Engineer: How does a nanobody grip a surface where exposed leucines and a phenylalanine lie among acidic and basic side chains? It has to cover the greasy patch without burying unpaired charges. The target is a HicA family addiction module toxin.

Target sequence: MSSVDYSRLRSLAARRLIRALLDEGFLFVRQRGSHRRYAHPDGRRVTVPFTRSGETFAAGTLKSIIELQAKWSGEDLQRMGLL

Starting nanobody: QLQLVESGGGLVQAGGSMRLSCAASGSVRYYATGWHRQAPGKQRELVAAIGYRRASLDDSVKGRFTISRDNTKNTVYLQMNSLKVEDTAVYYCARVPGVLEPHLYWGQGTQVTVSS

Predicted complex (target, then binder):
Amino acid sequence: MSSVDYSRLRSLAARRLIRALLDEGFLFVRQRGSHRRYAHPDGRRVTVPFTRSGETFAAGTLKSIIELQAKWSGEDLQRMGLL
Amino acid sequence: QLQLVESGGGLVQAGGSMRLSCAASGSVRYYATGWHRQAPGKQRELVAAIGYRRASLDDSVKGRFTISRDNTKNTVYLQMNSLKVEDTAVYYCARVPGVLEPHLYWGQGTQVTVSS
């Protein structure tokens, strides 16, 4: 499994991340303040910090979203057009 | 204005099959549709979702349920096979009309009753 270089993903806008979640079967659950929650039927839950569509993420936040919450690999990211 | 109409529910014996439909009126775009169910005394749970690229199912219904979409009719289907009494619930469809829309539009629900 190749490691993901999250410095390459620092320009990933919130809109693109959310679109990828929706395309991959996550569904919006709710927004509370600046946090949006998405859920997948397999039990995965993803919380996305969101205040505007063009914002980007700190590398640690993005890594948590991608690896821990969405459980996406580098191969998944390439397939989604994010890498 | 997006309006969702569920249809196809009713009474069926265990082991039987049923197909639910979720049709949207109007020309409103959507990105994802989910089927939720709420059994008596239980919280509403997401059991199937379909976006543009993938369909996904809860483990308890995999192999028995299939979710699909027909973009020409702006309709999403839930095919339910090998039904069990525990599948008895009100089934709701919900849609995310836009990528950044911070809410779901919900249908009114359709009752599915599985008798032994």
């Amino acid at each position: 499994m190749s490691s993901v270089d999250y410095s390459r993903l620092r320009s990933l806008a919130a809109r693109r991340l959310i679109r990828a979640l929706l395309d991959e079967g996550f569904l919006f659950v709710r927004q509370r303040g600046s946090h949006r929650r998405y859920a997948h039927p397999d039990g995965r839950r993803v919380t996305v910090p969101f205040t505007r569509s063009g914002e980007t993420f700190a590398a640690g936040t993005l890594k948590s979203i991608i690896e821990l919450q969405a459980k996406w690999s580098g191969e998944d990211l390439q397939r989604m057009g994010l890498l | 204005q997006l309006q969702l109409v569920e249809s196809g529910g009713g009474l069926v014996q265990a082991g039987g099959s049923m197909r639910l439909s979720c049709a949207a009126s109007g020309s409103v775009r959507y990105y994802a549709t989910g089927w939720h169910r709420q059994a008596p005394g239980k919280q509403r749970e997401l059991v199937a979702a379909i976006g543009y690229r993938r369909a996904s199912l809860d483990d308890s219904v995999k192999g028995r349920f299939t979710i699909s979409r027909d973009n020409t009719k702006n309709t999403v289907y839930l095919q339910m096979n090998s039904l069990k009494v525990e599948d008895t619930a009100v089934y709701y469809c919900a849609r995310v009309p836009g990528v950044l829309e911070p809410h779901l539009y919900w249908g009114q629900g359709t009752q599915v009753t599985v008798s032994s």

Analyst: The structures and binding effects are predictions, not measurements, and may be mistaken. Numbering runs sequentially along each chain, with no antibody scheme. At the start, the binder's CDR3 covers target Leu22, Leu27 and Phe28, while its CDR2 meets target Asp23, Glu24, His40 and Pro41.

Engineer: Each round edits the binder, working from the current lead. What does Gly34 to Pro do in CDR1?

Analyst: It is predicted to weaken binding sharply. Gly34 grazes target Leu27, and with proline no reliable complex emerges. This position may need glycine's small size or backbone freedom.

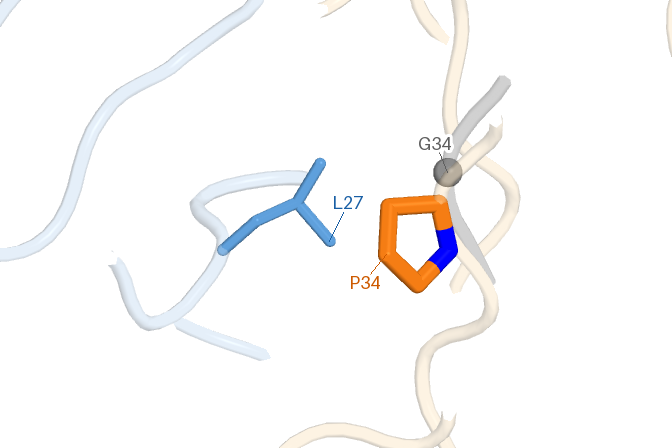
Gly34 to Pro beside target Leu27, with the old residue gray, the new one orange and target residues blue. These views use one predicted model apiece and draw its polar contacts as dashes; the text follows the consensus of the predictions, so the two can differ.

Engineer: What about Arg53 to Asp, Ser56 to Asp and Leu100 to Thr?

Analyst: Predicted binding is far weaker, with no dependable placement. Arg53 has a salt bridge to target Asp23, Ser56 hydrogen-bonds to target His40, and Leu100 rests on target Ile18 and Phe50. Two new acids near an acidic patch could be repelled, though the effects cannot be separated.

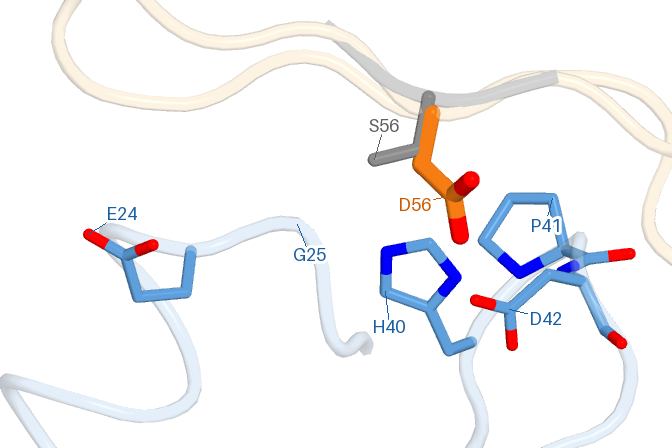
Ser56 to Asp, overlaid on the earlier pose, near target Glu24, His40 and Asp42.

Engineer: And Val96 to Thr in CDR3?

Analyst: This is predicted to strengthen binding, and it becomes the current lead. Valine contacts target Leu22 and Leu27, whereas threonine keeps only Leu22. It offers a hydroxyl in a similar shape, but these contacts do not explain the gain.

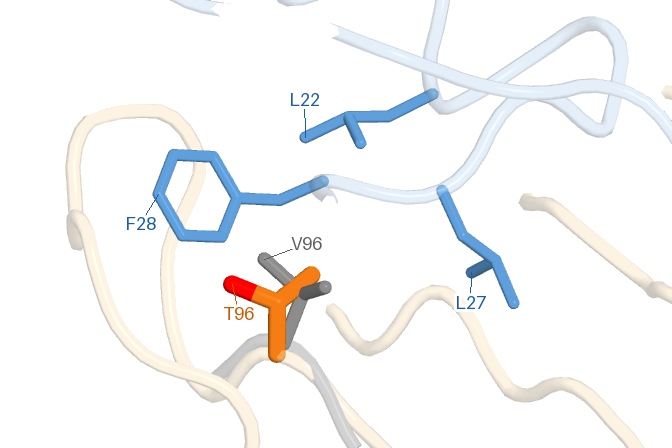
Val96 to Thr with target Leu22, Leu27 and Phe28.

Engineer: How does Arg53 to Ser fare in CDR2?

Analyst: Predicted binding is about the same, so arginine stays. In the current lead it lies against target Asp23 and Met80, with a backbone hydrogen bond to Asp23. Serine only skims target Asp23 and Glu24, suggesting that the long side chain is dispensable.

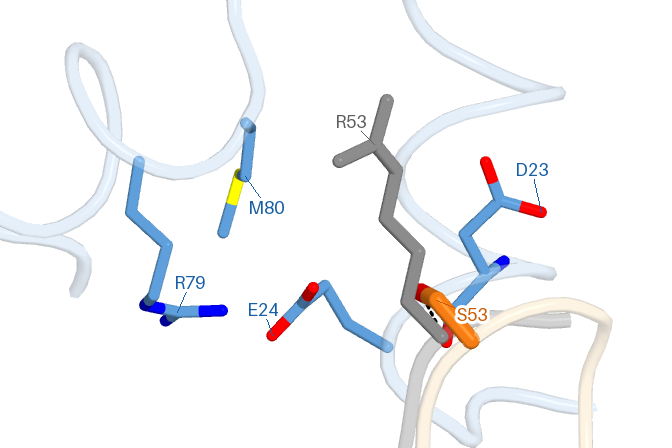
Arg53 to Ser with target Asp23, Glu24 and Met80.

Engineer: Take Ala32 to Tyr, Gly51 to Asp and Tyr52 to Lys together.

Analyst: They are expected to weaken binding greatly. Ala32 sits against target Leu22, which Gly51 and Tyr52 brush along with target Asp23. The variant cannot be placed reliably; crowding at 32 or charge repulsion at 51 might be responsible.

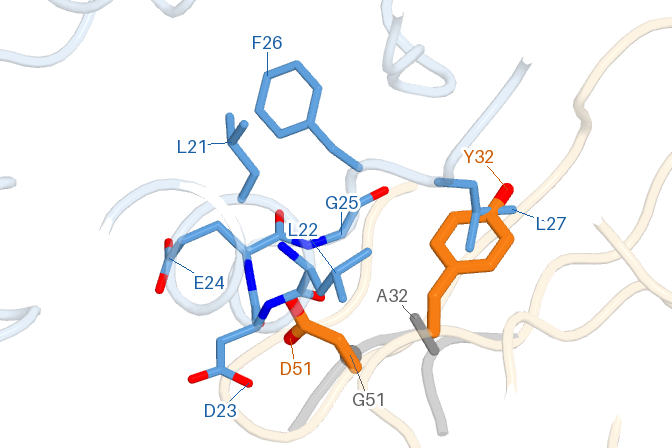
Ala32 to Tyr and Gly51 to Asp, overlaid on the earlier pose, near target Leu22 and Asp23.

Engineer: What happens with Ser56 to Arg alone?

Analyst: Modelled binding weakens severely, leaving no convincing complex. Serine hydrogen-bonds to target His40 and nestles against target Pro41, a close fit that probably cannot accommodate a long, charged side chain.

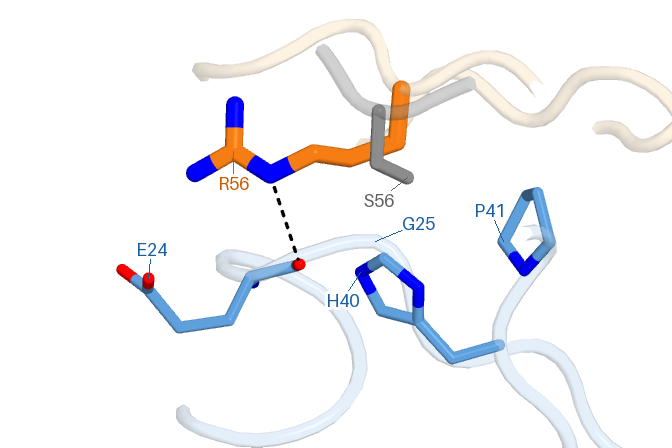
Ser56 to Arg with target His40 and Pro41.

Engineer: The next round combines Tyr52 to Phe, Asp58 to Asn and Pro102 to Gln.

Analyst: Little change in binding is predicted, and none is kept. Asn58 turns a glancing contact with target Pro41 into packing and a hydrogen bond to its backbone, without evident net benefit. Position 52 still grazes target Asp23, and 102 remains at the fringe of target Phe28, Gln31 and Arg36.

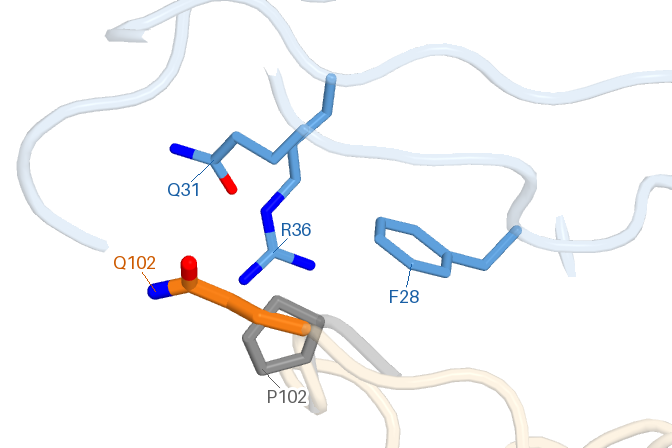
Pro102 to Gln with target Phe28, Gln31 and Arg36.

Engineer: What of Ala32 to Leu, Arg53 to Lys and Arg54 to His?

Analyst: Binding is predicted to weaken greatly, and the geometry becomes uncertain. Arg54 forms a salt bridge with target Glu24 that a mostly neutral histidine is unlikely to maintain. Leucine may also be too large for alanine's place against target Leu22.

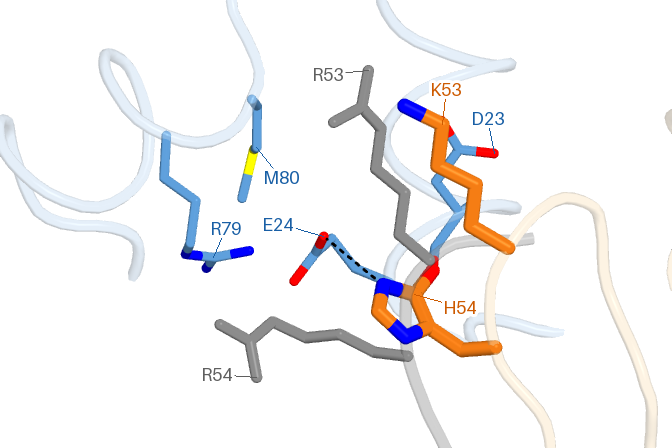
Arg54 to His and Arg53 to Lys with target Asp23, Glu24, Arg79 and Met80.

Engineer: And Tyr52 to Lys by itself?

Analyst: Computed binding holds roughly steady, so tyrosine remains. Lysine makes fuller contact with target Asp23 but approaches the positive target Arg19, and the effects may cancel. That points toward positions 32 and 51 in the earlier round containing this edit.

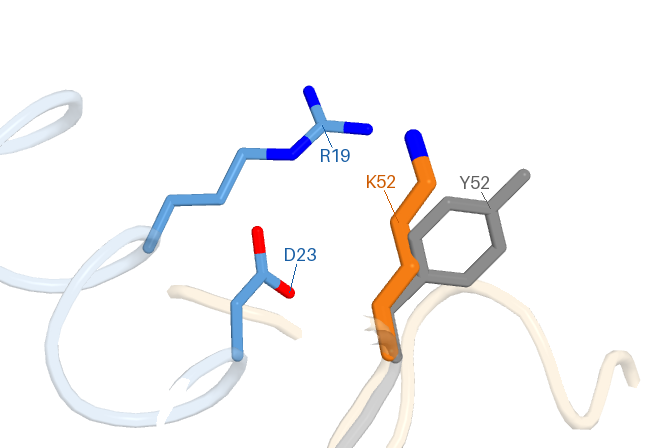
Tyr52 to Lys with target Arg19 and Asp23.

Engineer: How about Gly34 to His, Leu100 to Tyr and His103 to Phe?

Analyst: The prediction is much weaker binding, without a trustworthy arrangement. Leu100 lies against target Arg15, Phe50 and Ser53, while Gly34 and His103 skim target Leu27 and Phe28 respectively. The larger residues may not fit, but no single edit is isolated.

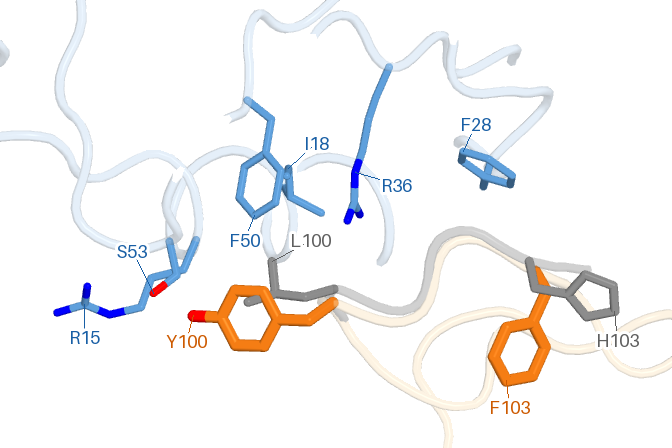
Leu100 to Tyr and His103 to Phe with target Arg15, Phe28 and Phe50.

Engineer: What does Gly34 to Lys give?

Analyst: A large predicted loss of binding, with no settled complex. Lysine is flexible where proline is rigid, yet both fare badly, so lack of room near target Leu27 is a plausible common cause.

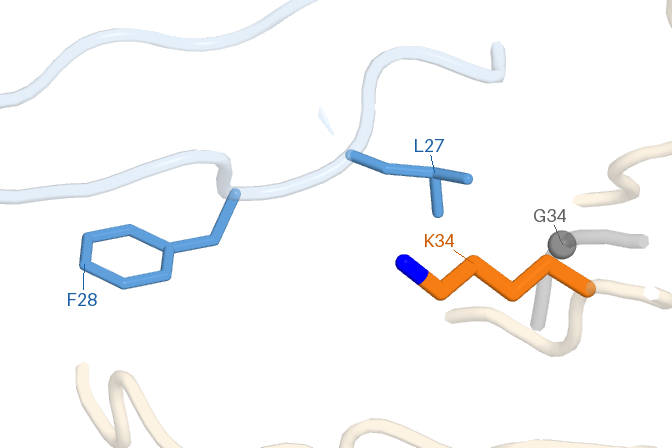
Gly34 to Lys with target Leu27 and Phe28.

Engineer: Consider Tyr30 to Phe, Gly34 to Val and Gly98 to Tyr.

Analyst: These are predicted to weaken binding heavily, and the new contacts are unclear. Tyr30 has no consistent partner, while Gly34 and Gly98 lightly touch target Leu27 and Leu22 respectively. Losing Gly34 could be enough, given its single edits.

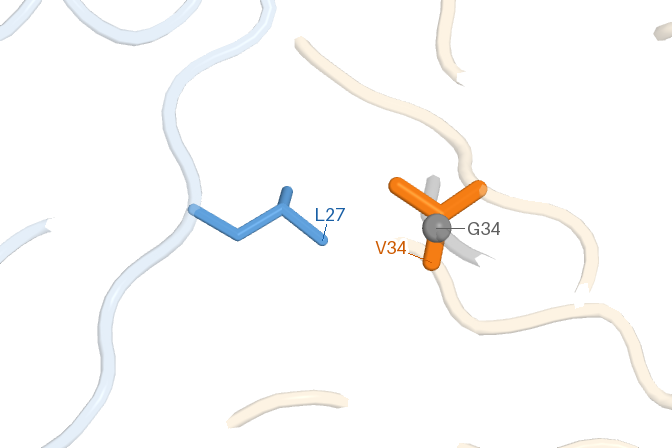
Gly34 to Val with target Leu27.

Engineer: What follows from Tyr30 to Ile, Ala49 to Leu and Arg54 to Gly?

Analyst: Expected binding drops steeply, with no credible docked position. Ala49 tucks against target Gly25 and Pro41, where leucine may be crowded. Glycine also cannot supply Arg54's salt bridge to target Glu24, so either edit could contribute.

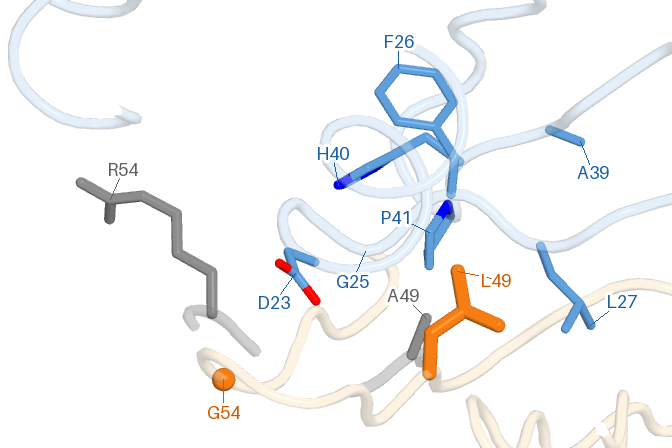
Ala49 to Leu and Arg54 to Gly with target Asp23, Gly25 and Pro41.

Engineer: And Thr33 to Pro, Tyr52 to Arg and Leu104 to Val?

Analyst: This set is predicted to weaken binding. Position 33 loses its light touch on target Leu27, while 104 still meets target Phe28. Arg52 gains a backbone hydrogen bond to target Asp23, but Arg54 loses its own. The new charge also sits near target Arg19, although lysine there is tolerated, so the cause is unclear.

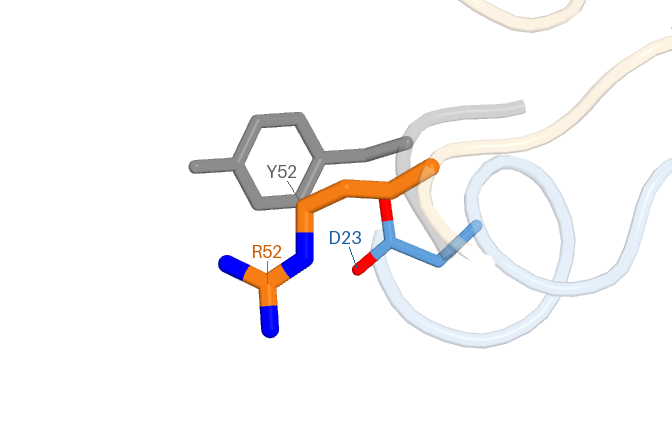
Tyr52 to Arg with target Asp23.

Engineer: In CDR3, what about Val99 to Gly, Pro102 to Asp and His103 to Glu?

Analyst: Weaker binding is predicted, and the placement is doubtful. Glycine removes the side chain that covers target Ile18, Arg19 and Leu22. The other two edits put acids at positions bordering target Phe28, which may be costly to shield from water.

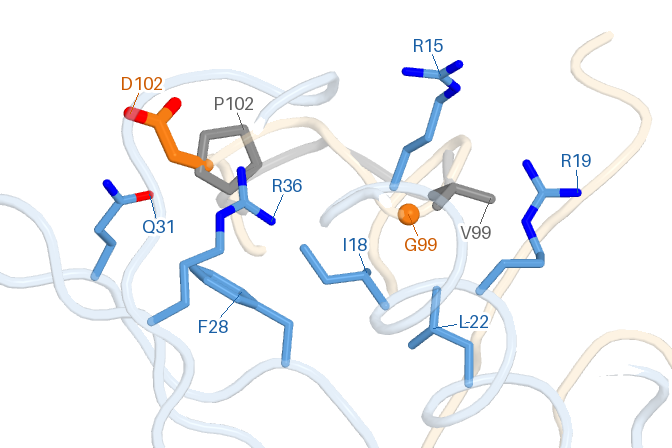
Val99 to Gly and Pro102 to Asp with target Ile18, Arg19, Leu22 and Phe28.

Engineer: How do Tyr30 to His, Ala32 to Ser and Pro97 to Gly compare?

Analyst: They are predicted to strengthen binding greatly, and all enter the current lead. His30 gains a backbone hydrogen bond with target Arg19. Ser32 keeps target Leu22, adds Leu27 and hydrogen-bonds to the Phe26 backbone. Gly97 brushes target Leu22, whereas proline has no steady contact.

Glycine may let CDR3 resettle: the backbone hydrogen bond with target Arg36 passes from Leu100 to Val99, Pro102 settles against that arginine, and Leu100 leaves target Arg15 and Phe50. This round cannot divide the credit.

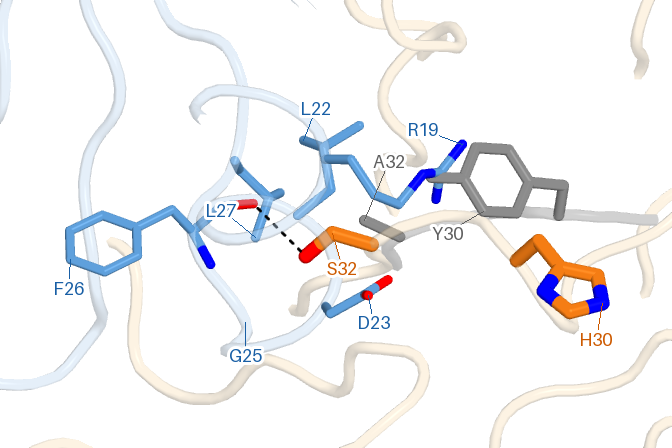
Ala32 to Ser and Tyr30 to His with target Arg19, Leu22, Phe26 and Leu27.

Engineer: What about Gly34 to Tyr, Gly51 to His and Arg53 to Tyr?

Analyst: Binding is computed to be far weaker, with no well-defined complex. Rings replace glycines next to target Leu27 and Gly25, probably crowding the interface. Arg53's contact with target Asp23 may also suffer.

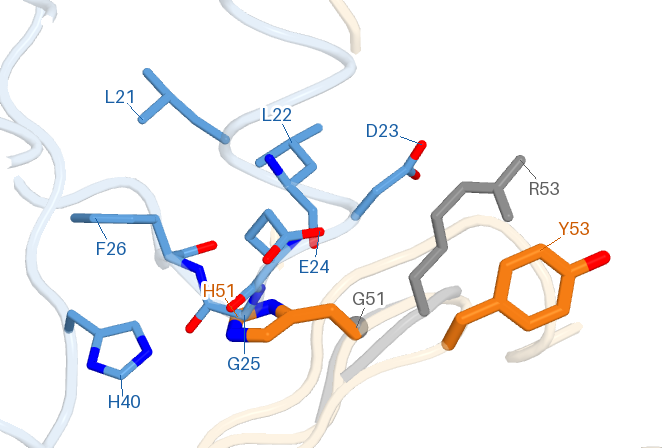
Gly51 to His and Arg53 to Tyr, overlaid on the earlier pose, near target Leu22, Asp23 and Gly25.

Engineer: And Gly34 to Asp, Ser56 to Asn and Leu104 to Tyr?

Analyst: A large weakening is predicted, and the binder's position is unresolved. Leu104 only skirts target Leu27 and Phe28 in the current lead. The likelier causes are at 34, beside target Leu27, and 56, against target His40, since both are sensitive to single edits.

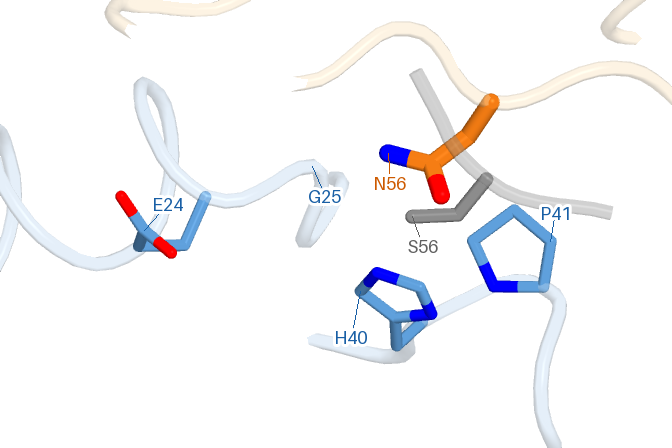
Ser56 to Asn with target His40 and Pro41.

Engineer: What comes of His30 to Tyr, Ser32 to Ala and Val99 to Glu?

Analyst: Together they are predicted to strengthen binding, and they are kept. Glu99 retains valine's contacts with target Arg15, Ile18, Arg19 and Arg36 and adds a salt bridge to Arg19, a plausible source of the gain. Tyr30 preserves the backbone hydrogen bond with target Arg19. Ala32 gives up the bond to target Phe26 but still touches both leucines.

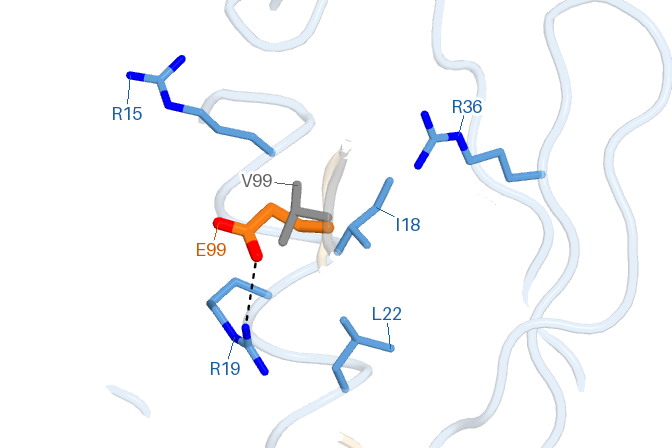
Val99 to Glu with target Arg15, Ile18, Arg19 and Arg36.

Engineer: Which design is best overall?

Analyst: That one, which is predicted to bind far more strongly than the start. With positions 30 and 32 restored, its net edits are Val96 to Thr, Pro97 to Gly and Val99 to Glu.

Final nanobody: QLQLVESGGGLVQAGGSMRLSCAASGSVRYYATGWHRQAPGKQRELVAAIGYRRASLDDSVKGRFTISRDNTKNTVYLQMNSLKVEDTAVYYCARTGGELEPHLYWGQGTQVTVSS

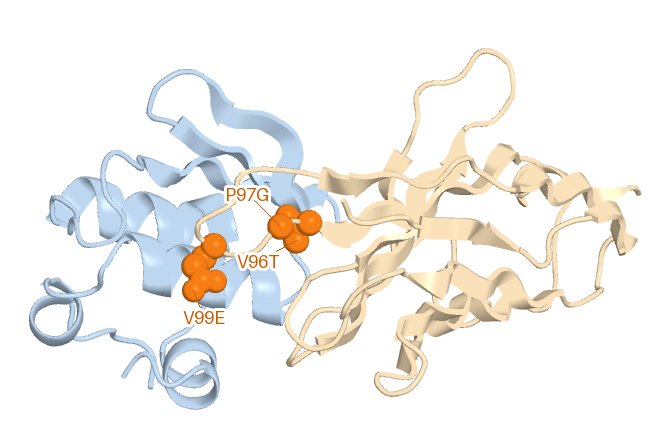
The final complex, with the target pale blue, the binder pale orange and side chains that differ from the start as orange spheres.

Engineer: So what does this target want from a binder?

Analyst: The predictions favor small residues over the hydrophobic centre: Ala32 and Gly34 by target Leu27, and Thr96 on target Leu22, where in the final model it also hydrogen-bonds to the target's Phe28 backbone. Pro102 and Leu104 cover target Phe28 and Leu27. Framework Leu46, compact Ala49 and Ser56 surround target Pro41, with the serine bonding to target His40.

At the edges they favor complementary charges, Arg54 for target Glu24 and Glu99 for target Arg19, along with a flexible Gly97, though none of these is tested alone. Binder positions 52 to 54 hold target Asp23 through their backbone, which may explain why 52 and 53 tolerate some other side chains.

The models argue most clearly against replacing Gly34 or enlarging Ser56. Combined edits also caution, less firmly, against bulk at binder positions 32, 49 and 51 and against removing the side chains at 54 and 99.